The target is a DUF3757 domain-containing protein from Pseudomonas. Its binding site is a stretch of beta strands rich in aromatic side chains, bordered by loops and a short piece of helix.

Target sequence: MRKGSIGLVSAISLILSFSASAGPSWISLDETKDGLKWEAKPGSFEFSTNRNKVSVAVIAGRVVNSKTSDIALYKWYVSAADCSKKMGKLVSLGVDGEYQFDNDFMYGSGSVASSVAEFICAVADNNIKKAEGKSL

The starting design, a 64-residue minibinder: MNVTDEQIDEQIAKVLERRPDLSAEDLKRRFNRERRRFERMARERGGPYASVASFFIKLKMRYA

Structure prediction before any mutation:
């Protein structure tokens, strides 16, 4: 009995250079003409209390320089009172929770600070409504 | 912290393109005040690169 030889040469190239199912998409908040982008980390929202017992709404975010690929990581927060007033201070913390700077904001001003604060406060409102529907 | 006067003036020019109603003299005064605050913070905490990046990010968040 003779065995036939079957040469099977298969080179599987997996250079489909594109993965459609890669990790979480950052949420675009605003950008400047010089290529800075402010983005929020999905699922990072939390309510907290600062050292003065003020209720605050917090998200994790980043600033991406699209020209240099540099990234600055932040936590951003707005107080619940300032969300209700639609104006106040947006606070920027480092990843270690250390204060970096703040900006005044006012709804509808069109500033980047307003875009970030408006997003945080909108997410806070949605989370309050979700909790009330669950609790009530 | 190594924020130069040229960098300040460049940023002022960018703001004025979008907001020509603003005063260049007022922007220079405000930006110089903010630079002094960030320089103080950088001396007290270290890390002048982080302070430089934060300085321009803060300004762009208000004026861009």
């Amino acid at each position: 009995m003779r065995k036939g030889s079957i040469g099977l040469v298969s080179a599987i190239s997996l250079i489909l250079s594109f993965s459609a199912s890669a990790g979480p998409s950052w949420i675009s908040l605003d950008e400047t003409k010089d290529g800075l982008k402010w983005e929020a980390k999905p699922g990072s929202f939390e309510f907290s209390t600062n050292r003065n017992k003020v209720s605050v709404a917090v998200i994790a975010g980043r600033v991406v320089n699209s020209k240099t690929s540099d990234i600055a990581l932040y936590k951003w927060y707005v107080s619940a009172a300032d969300c209700s007033k639609k104006m106040g201070k947006l606070v920027s913390l480092g990843v270690d929770g250390e204060y970096q700077f703040d900006n005044d904001f006012m709804y509808g001003s069109g500033s980047v600070a307003s875009s970030v604060a408006e997003f945080i406060c909108a997410v806070a409102d949605n989370n309050i409504k979700k909790a009330e529907g669950k609790s009530l | 912290m190594n924020v130069t006067d040229e960098q300040i003036d460049e940023q002022i020019a960018k703001v004025l393109e979008r907001r020509p109603d603003l005063s260049a003299e007022d922007l220079k005064r405000r930006f110089n005040r903010e630079r002094r605050r960030f320089e103080r913070m950088a001396r007290e905490r270290g890390g002048p690169y982080a302070s430089v990046a934060s300085f321009f990010i803060k300004l762009k968040m208000r004026y861009a």

All structures and binding effects here are predicted by computer, not measured in experiments.

At the start, the binder's Phe38, Ile57, Lys58 and Met61 rest against target residues including Trp38, Val63, Tyr74 and Phe101. Its Lys14 and Lys60 form salt bridges with target Asp34, and its Arg45 with target Glu98. Each round edits the best design so far and is compared with it. Residues belong to the binder unless marked as the target's.

Problem: What happens on changing lysine 14 to glutamate, phenylalanine 38 to lysine, lysine 58 to isoleucine and methionine 61 to arginine?

Solution: Predicted binding is much weaker, and no reliable complex emerges. Glu14 would repel target Asp34, while Lys38 and Arg61 put charges where greasy side chains met target Phe101. Any of these could contribute.

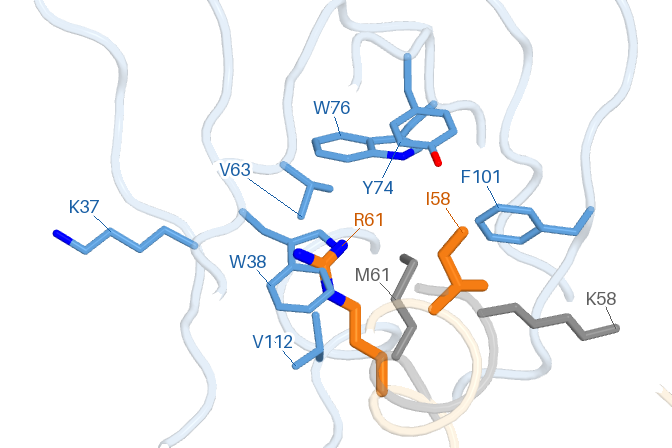
Arg61 and Ile58, overlaid on the earlier pose near target Trp38 and Phe101, with old side chains gray, new ones orange and target residues blue. Only one of the repeated predictions is pictured each time, with dashes for its possible hydrogen bonds; a bond that most other predictions lack is treated as absent in the text.

Problem: What does lysine 60 to methionine do in the third helix?

Solution: Predicted affinity is lower. Methionine still touches target Trp38 and trades target Leu36 for Thr32, but cannot keep the salt bridge to target Asp34. That lost charge is a likely cause, though Arg45 and Lys58 also lose hydrogen bonds.

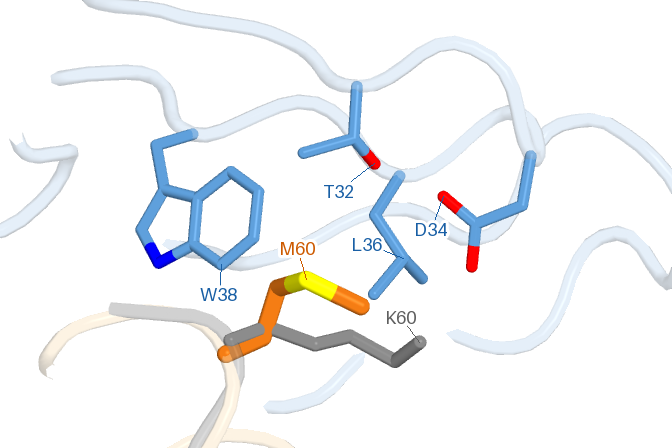
Lysine 60 to methionine, beside target Thr32, Asp34, Leu36 and Trp38.

Problem: How about arginine 45 to tyrosine, tyrosine 49 to lysine, isoleucine 57 to alanine and methionine 61 to phenylalanine?

Solution: The model predicts much weaker binding, with no dependable placement. Tyr45 cannot form a salt bridge, and Ala57 offers less surface to target Val63 and Tyr74, but the four effects cannot be separated.

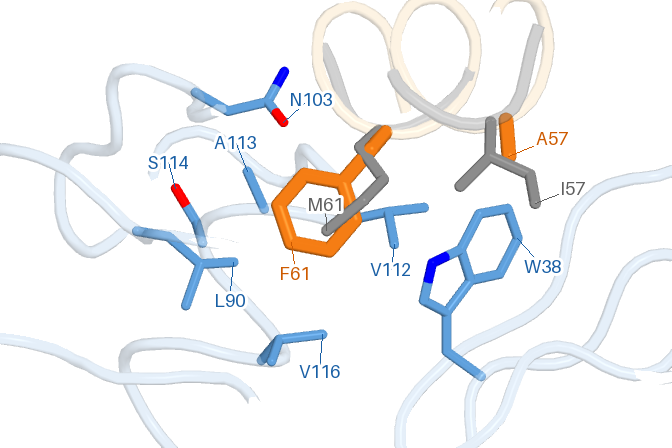
Phe61 and Ala57, overlaid on the earlier pose with target Trp38, Leu90 and Val112.

Problem: What follows from arginine 62 to threonine, late in the third helix?

Solution: Predicted affinity is much higher, and this becomes the best design so far. Arginine only grazed target Asn103 and Ser111, whereas threonine hydrogen-bonds to that asparagine. Its short polar side chain seems well matched to a nearby partner. Elsewhere, Met41 gains contact with target Gln100, while Lys60 and Met61 each shed some packing.

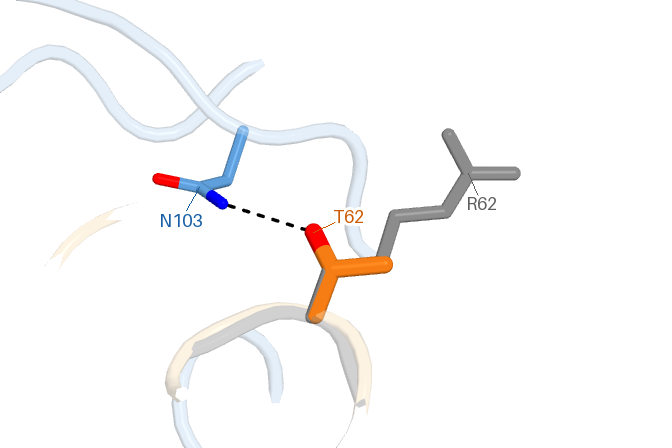
Arginine 62 to threonine, beside target Asn103.

Problem: What about isoleucine 12 to valine, proline 48 to lysine, alanine 50 to tyrosine and alanine 64 to proline?

Solution: Predicted binding is stronger, so all four edits carry forward with Thr62. Unlike alanine, Tyr50 reaches from its loop to lie against target Gln100 and hydrogen-bond to its backbone. Position 64 moves from target Thr32 to target Ser111 and Val112. Val12 and Lys48 make no lasting contact. The new loop and tail contacts plausibly help, though no edit is tested alone here.

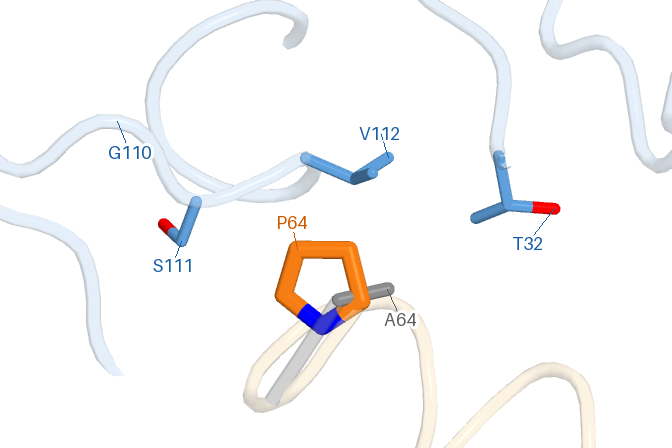
Alanine 64 to proline, with target Thr32, Ser111 and Val112.

Problem: What comes of arginine 37 to lysine, arginine 45 to alanine, methionine 61 to phenylalanine and threonine 62 to leucine?

Solution: Predicted affinity is much lower. Phe61 touches more of the target, including its Trp76 and Leu90. However, positions 37, 45 and 62 lose their hydrogen bonds to target Gln100, Tyr99 and Asn103, and the salt bridge to target Glu98 goes too. The extra packing apparently does not compensate, and may itself be crowding.

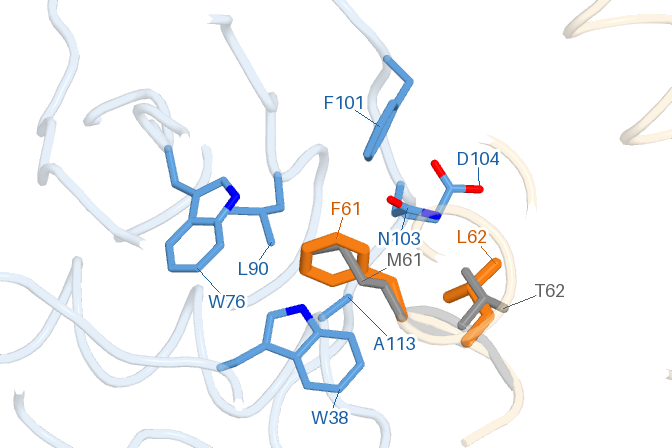
Phe61 and Leu62, among target Trp38, Trp76, Leu90 and Asn103.

Problem: Does alanine 13 to arginine, in the first helix, matter?

Solution: Predicted binding is essentially unchanged, and the edit is not kept. Neither side chain makes steady contact with the target.

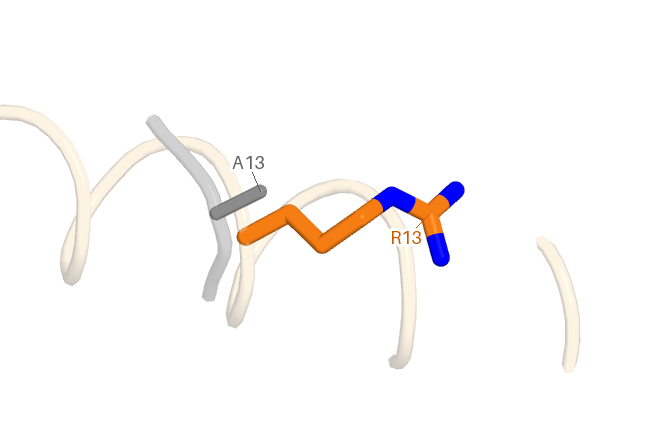
Alanine 13 to arginine, with no target residue near enough to show.

Problem: What does methionine 61 to arginine do by itself?

Solution: Predicted binding is much weaker, and the complex becomes uncertain. Methionine nestles against target Trp38 and Phe101 while its backbone hydrogen-bonds with target Val112 and Ala113. Burying a charge among those rings is probably costly.

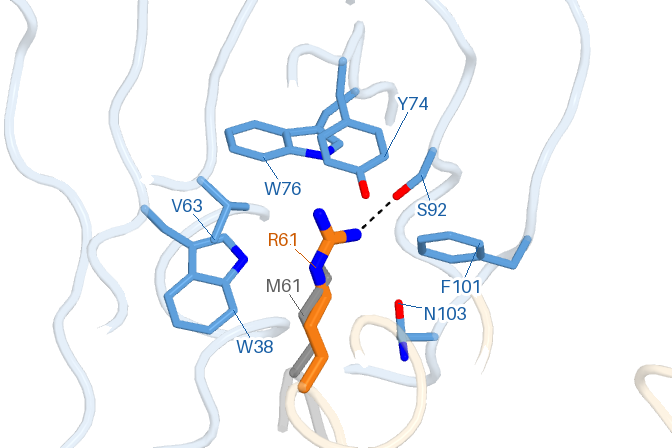
Methionine 61 to arginine, among target Trp38, Tyr74, Trp76 and Phe101.

Problem: What is the effect of tyrosine 49 to phenylalanine, in the loop?

Solution: Predicted affinity holds about level, so tyrosine stays. The hydrogen bond to target Asp96 disappears, as do contacts with target Gly94 and Glu98, but the ring still meets target Asp96 and Gln100. The hydroxyl looks dispensable.

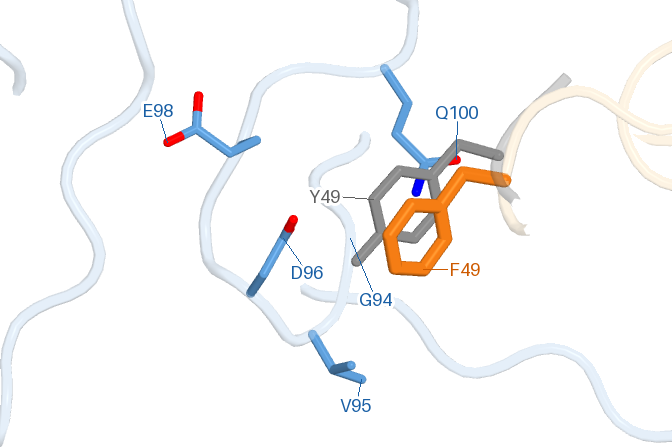
Tyrosine 49 to phenylalanine, near target Gly94, Asp96 and Gln100.

Problem: And tyrosine 50 to isoleucine, next door?

Solution: Binding is predicted to be weaker. Isoleucine merely brushes target Gln100 and loses the hydrogen bond to its backbone, while Tyr49 lets go of target Gly94 and Asp96. New contacts form with target Tyr99 and Tyr74, but Tyr50 appears to seat this loop better.

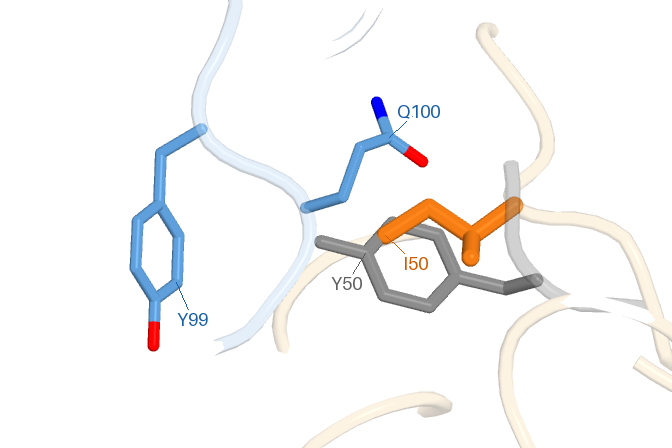
Tyrosine 50 to isoleucine, beside target Tyr99 and Gln100.

Problem: What happens with arginine 37 to alanine, phenylalanine 38 to arginine, tyrosine 49 to asparagine and lysine 58 to proline?

Solution: Predicted affinity is far lower, with no trustworthy binding arrangement. Two contacting rings are removed, along with the arginine that bonded to target Gln100. Proline may also distort the third helix where it meets target Phe101 and Asn103.

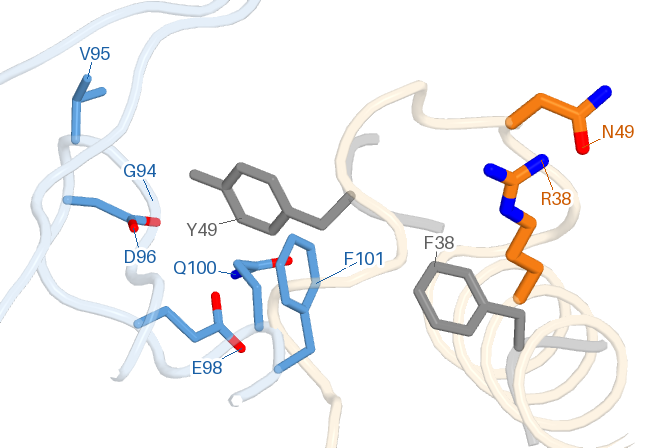
Asn49 and Arg38, overlaid on the earlier pose near target Asp96, Gln100 and Phe101.

Problem: How does isoleucine 57 to phenylalanine fare in the third helix?

Solution: Much weaker binding is predicted. The ring keeps isoleucine's contacts with target Val63 and Tyr74 and adds target Leu36 and Ala72, so the contacts alone do not explain the loss. It may be too bulky for this spot.

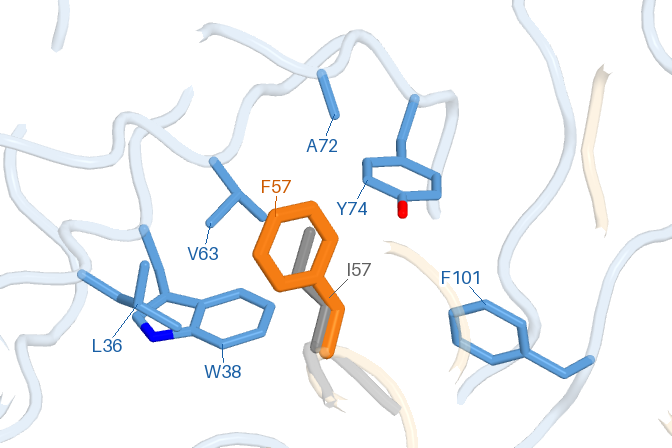
Isoleucine 57 to phenylalanine, among target Leu36, Val63, Ala72 and Tyr74.

Problem: What about asparagine 2 to lysine, alanine 13 to arginine, arginine 30 to lysine and asparagine 32 to serine?

Solution: Predicted affinity is about the same, and none is kept. These positions, at the N-terminus and in the first two helices, have no lasting target contact before or after.

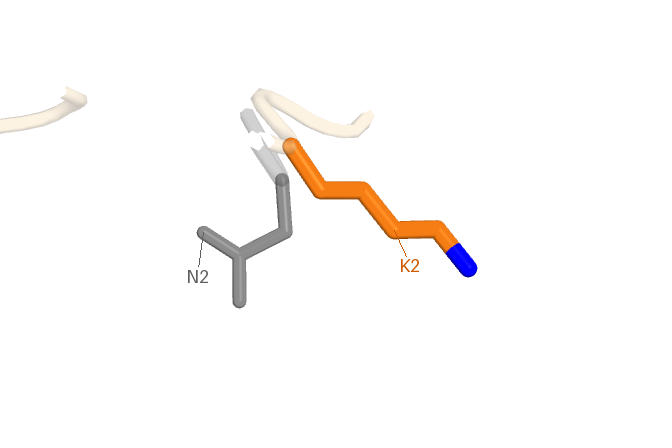
Asparagine 2 to lysine, with no target residue close enough to draw.

Problem: What results from arginine 37 to lysine, arginine 45 to tyrosine, tyrosine 49 to leucine and lysine 58 to methionine?

Solution: Predicted binding is far weaker. Met58 preserves lysine's contacts, but Lys37 and Tyr45 disengage, and Leu49 holds only target Gln100. A looser grip on the target loop from Gly94 to Tyr99 is a plausible cause.

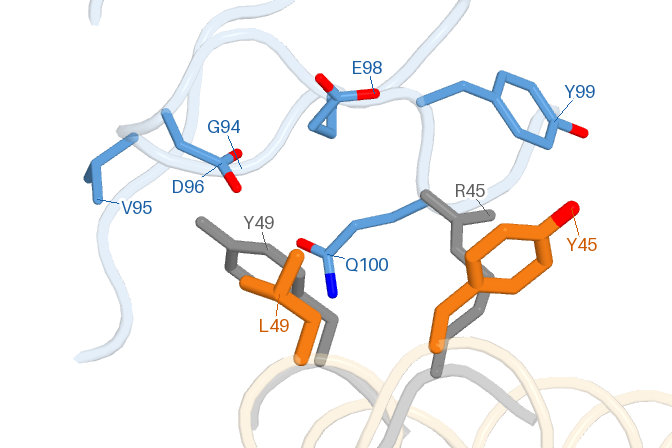
Leu49 and Tyr45, beside target Asp96, Glu98, Tyr99 and Gln100.

Problem: What does arginine 45 to lysine do in the second helix?

Solution: Predicted affinity barely moves, and arginine stays. Lysine keeps the salt bridge to target Glu98 but loses the packing there and the hydrogen bond to target Tyr99's backbone. Positive charge seems to be the main contribution.

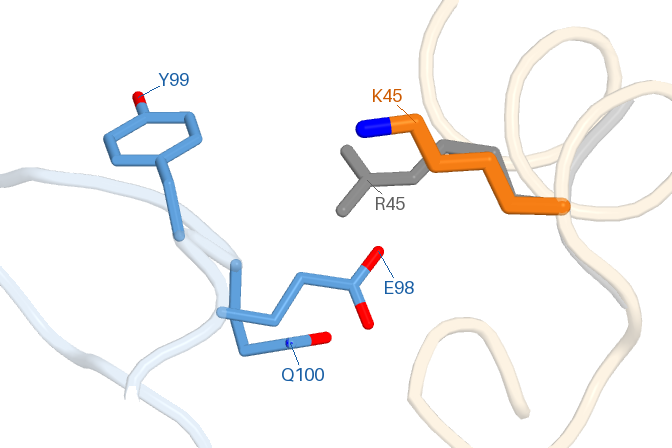
Arginine 45 to lysine, near target Glu98 and Tyr99.

Problem: How about phenylalanine 38 to leucine, arginine 45 to phenylalanine, isoleucine 57 to phenylalanine and threonine 62 to aspartate?

Solution: Predicted affinity is much lower, and the binder's position is unclear. Phe57 was already costly alone, and losing the charge that pairs with target Glu98 may add to the penalty.

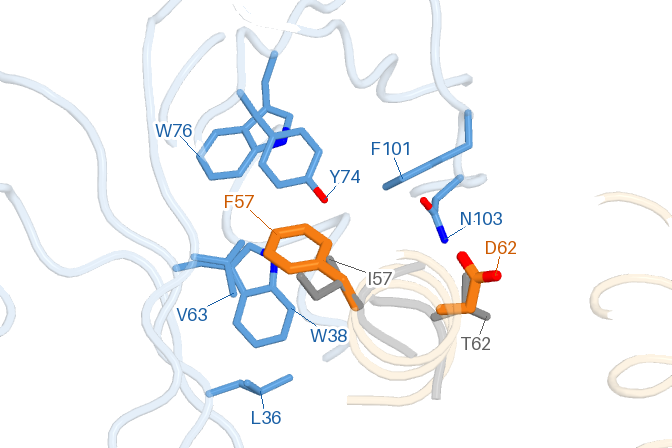
Phe57 and Asp62, overlaid on the earlier pose with target Val63, Tyr74 and Asn103.

Problem: What follows from tyrosine 49 to asparagine, serine 54 to leucine, threonine 62 to leucine and proline 64 to isoleucine?

Solution: The prediction is much weaker binding, without a convincing complex. Leu62's side chain cannot hydrogen-bond to target Asn103, and Leu54 may crowd target Tyr74 and Phe101, which serine only skimmed.

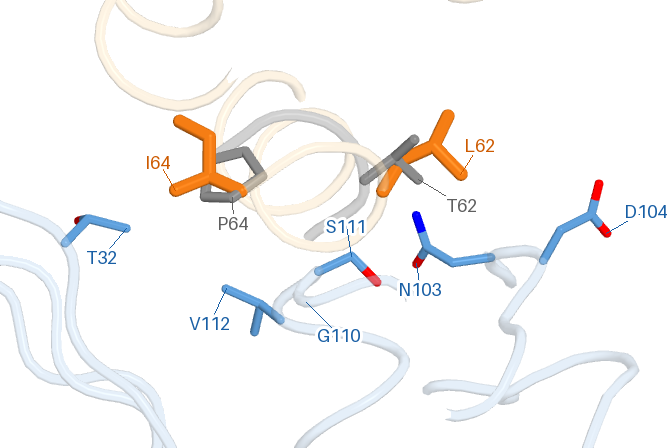
Ile64 and Leu62, near target Asn103, Ser111 and Val112.

Problem: What about arginine 37 to glutamine, tyrosine 49 to arginine, tyrosine 50 to phenylalanine and methionine 61 to lysine?

Solution: Predicted binding is again much weaker, and no clear pose is found. Lys61 brings charge to the target's aromatic patch, as arginine did, and Phe50 lacks the hydroxyl that presumably bonded to target Gln100. Neither is isolated here.

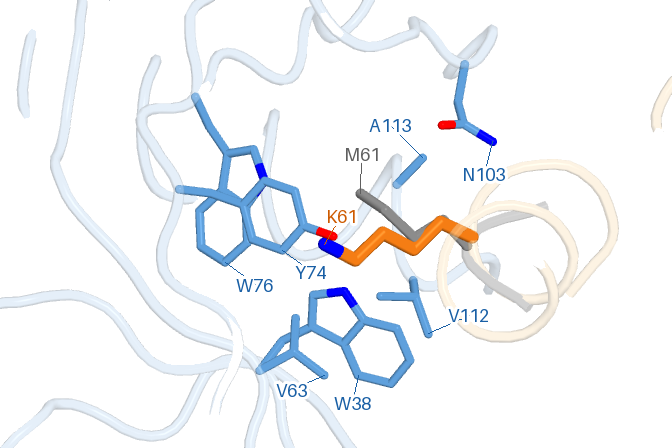
Lys61, overlaid on the earlier pose among target Trp38, Tyr74 and Trp76.

Problem: What comes of arginine 37 to leucine, phenylalanine 38 to asparagine, tyrosine 49 to serine and threonine 62 to serine?

Solution: Predicted affinity is far lower, and the interface is uncertain. Ser62 retains a hydroxyl, but the rings that met target Phe101 and Asp96 are gone, and Leu37's side chain cannot hydrogen-bond. These losses may act together.

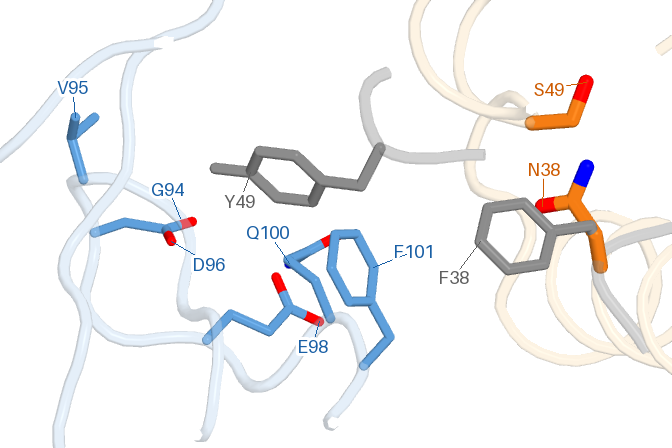
Ser49 and Asn38, overlaid on the earlier pose near target Asp96, Gln100 and Phe101.

The best design overall comes from the fifth round and carries Val12, Lys48, Tyr50, Thr62 and Pro64. Its modelled interface is confident, and its predicted binding is much stronger than the starting design's.

Final sequence: MNVTDEQIDEQVAKVLERRPDLSAEDLKRRFNRERRRFERMARERGGKYYSVASFFIKLKMTYP

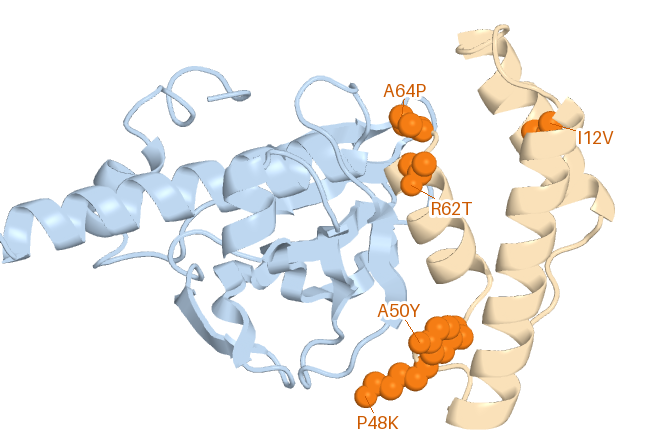
The final complex, with the target pale blue, the binder pale orange and side chains changed from the start as orange spheres.

For this target, the predictions favor a moderately sized hydrophobic center: Ile57 against target Val63 and Tyr74, and Met61 against target Trp38 and Phe101. Around it, they favor Thr62 bonding to target Asn103, Tyr50 on target Gln100, and positive charges at 45 and 60 facing target Glu98 and Asp34. Arginine or lysine serves at 45, and tyrosine or phenylalanine at 49. Arg37, Phe38, Lys58 and Pro64 complete the interface, though they were changed only in groups, so their individual value is less certain.

The predictions argue against a positive charge at 61, a bulky ring at 57, and swapping the polar contacts at 50 or 60 for purely greasy ones. Touching more of the target does not by itself raise predicted affinity.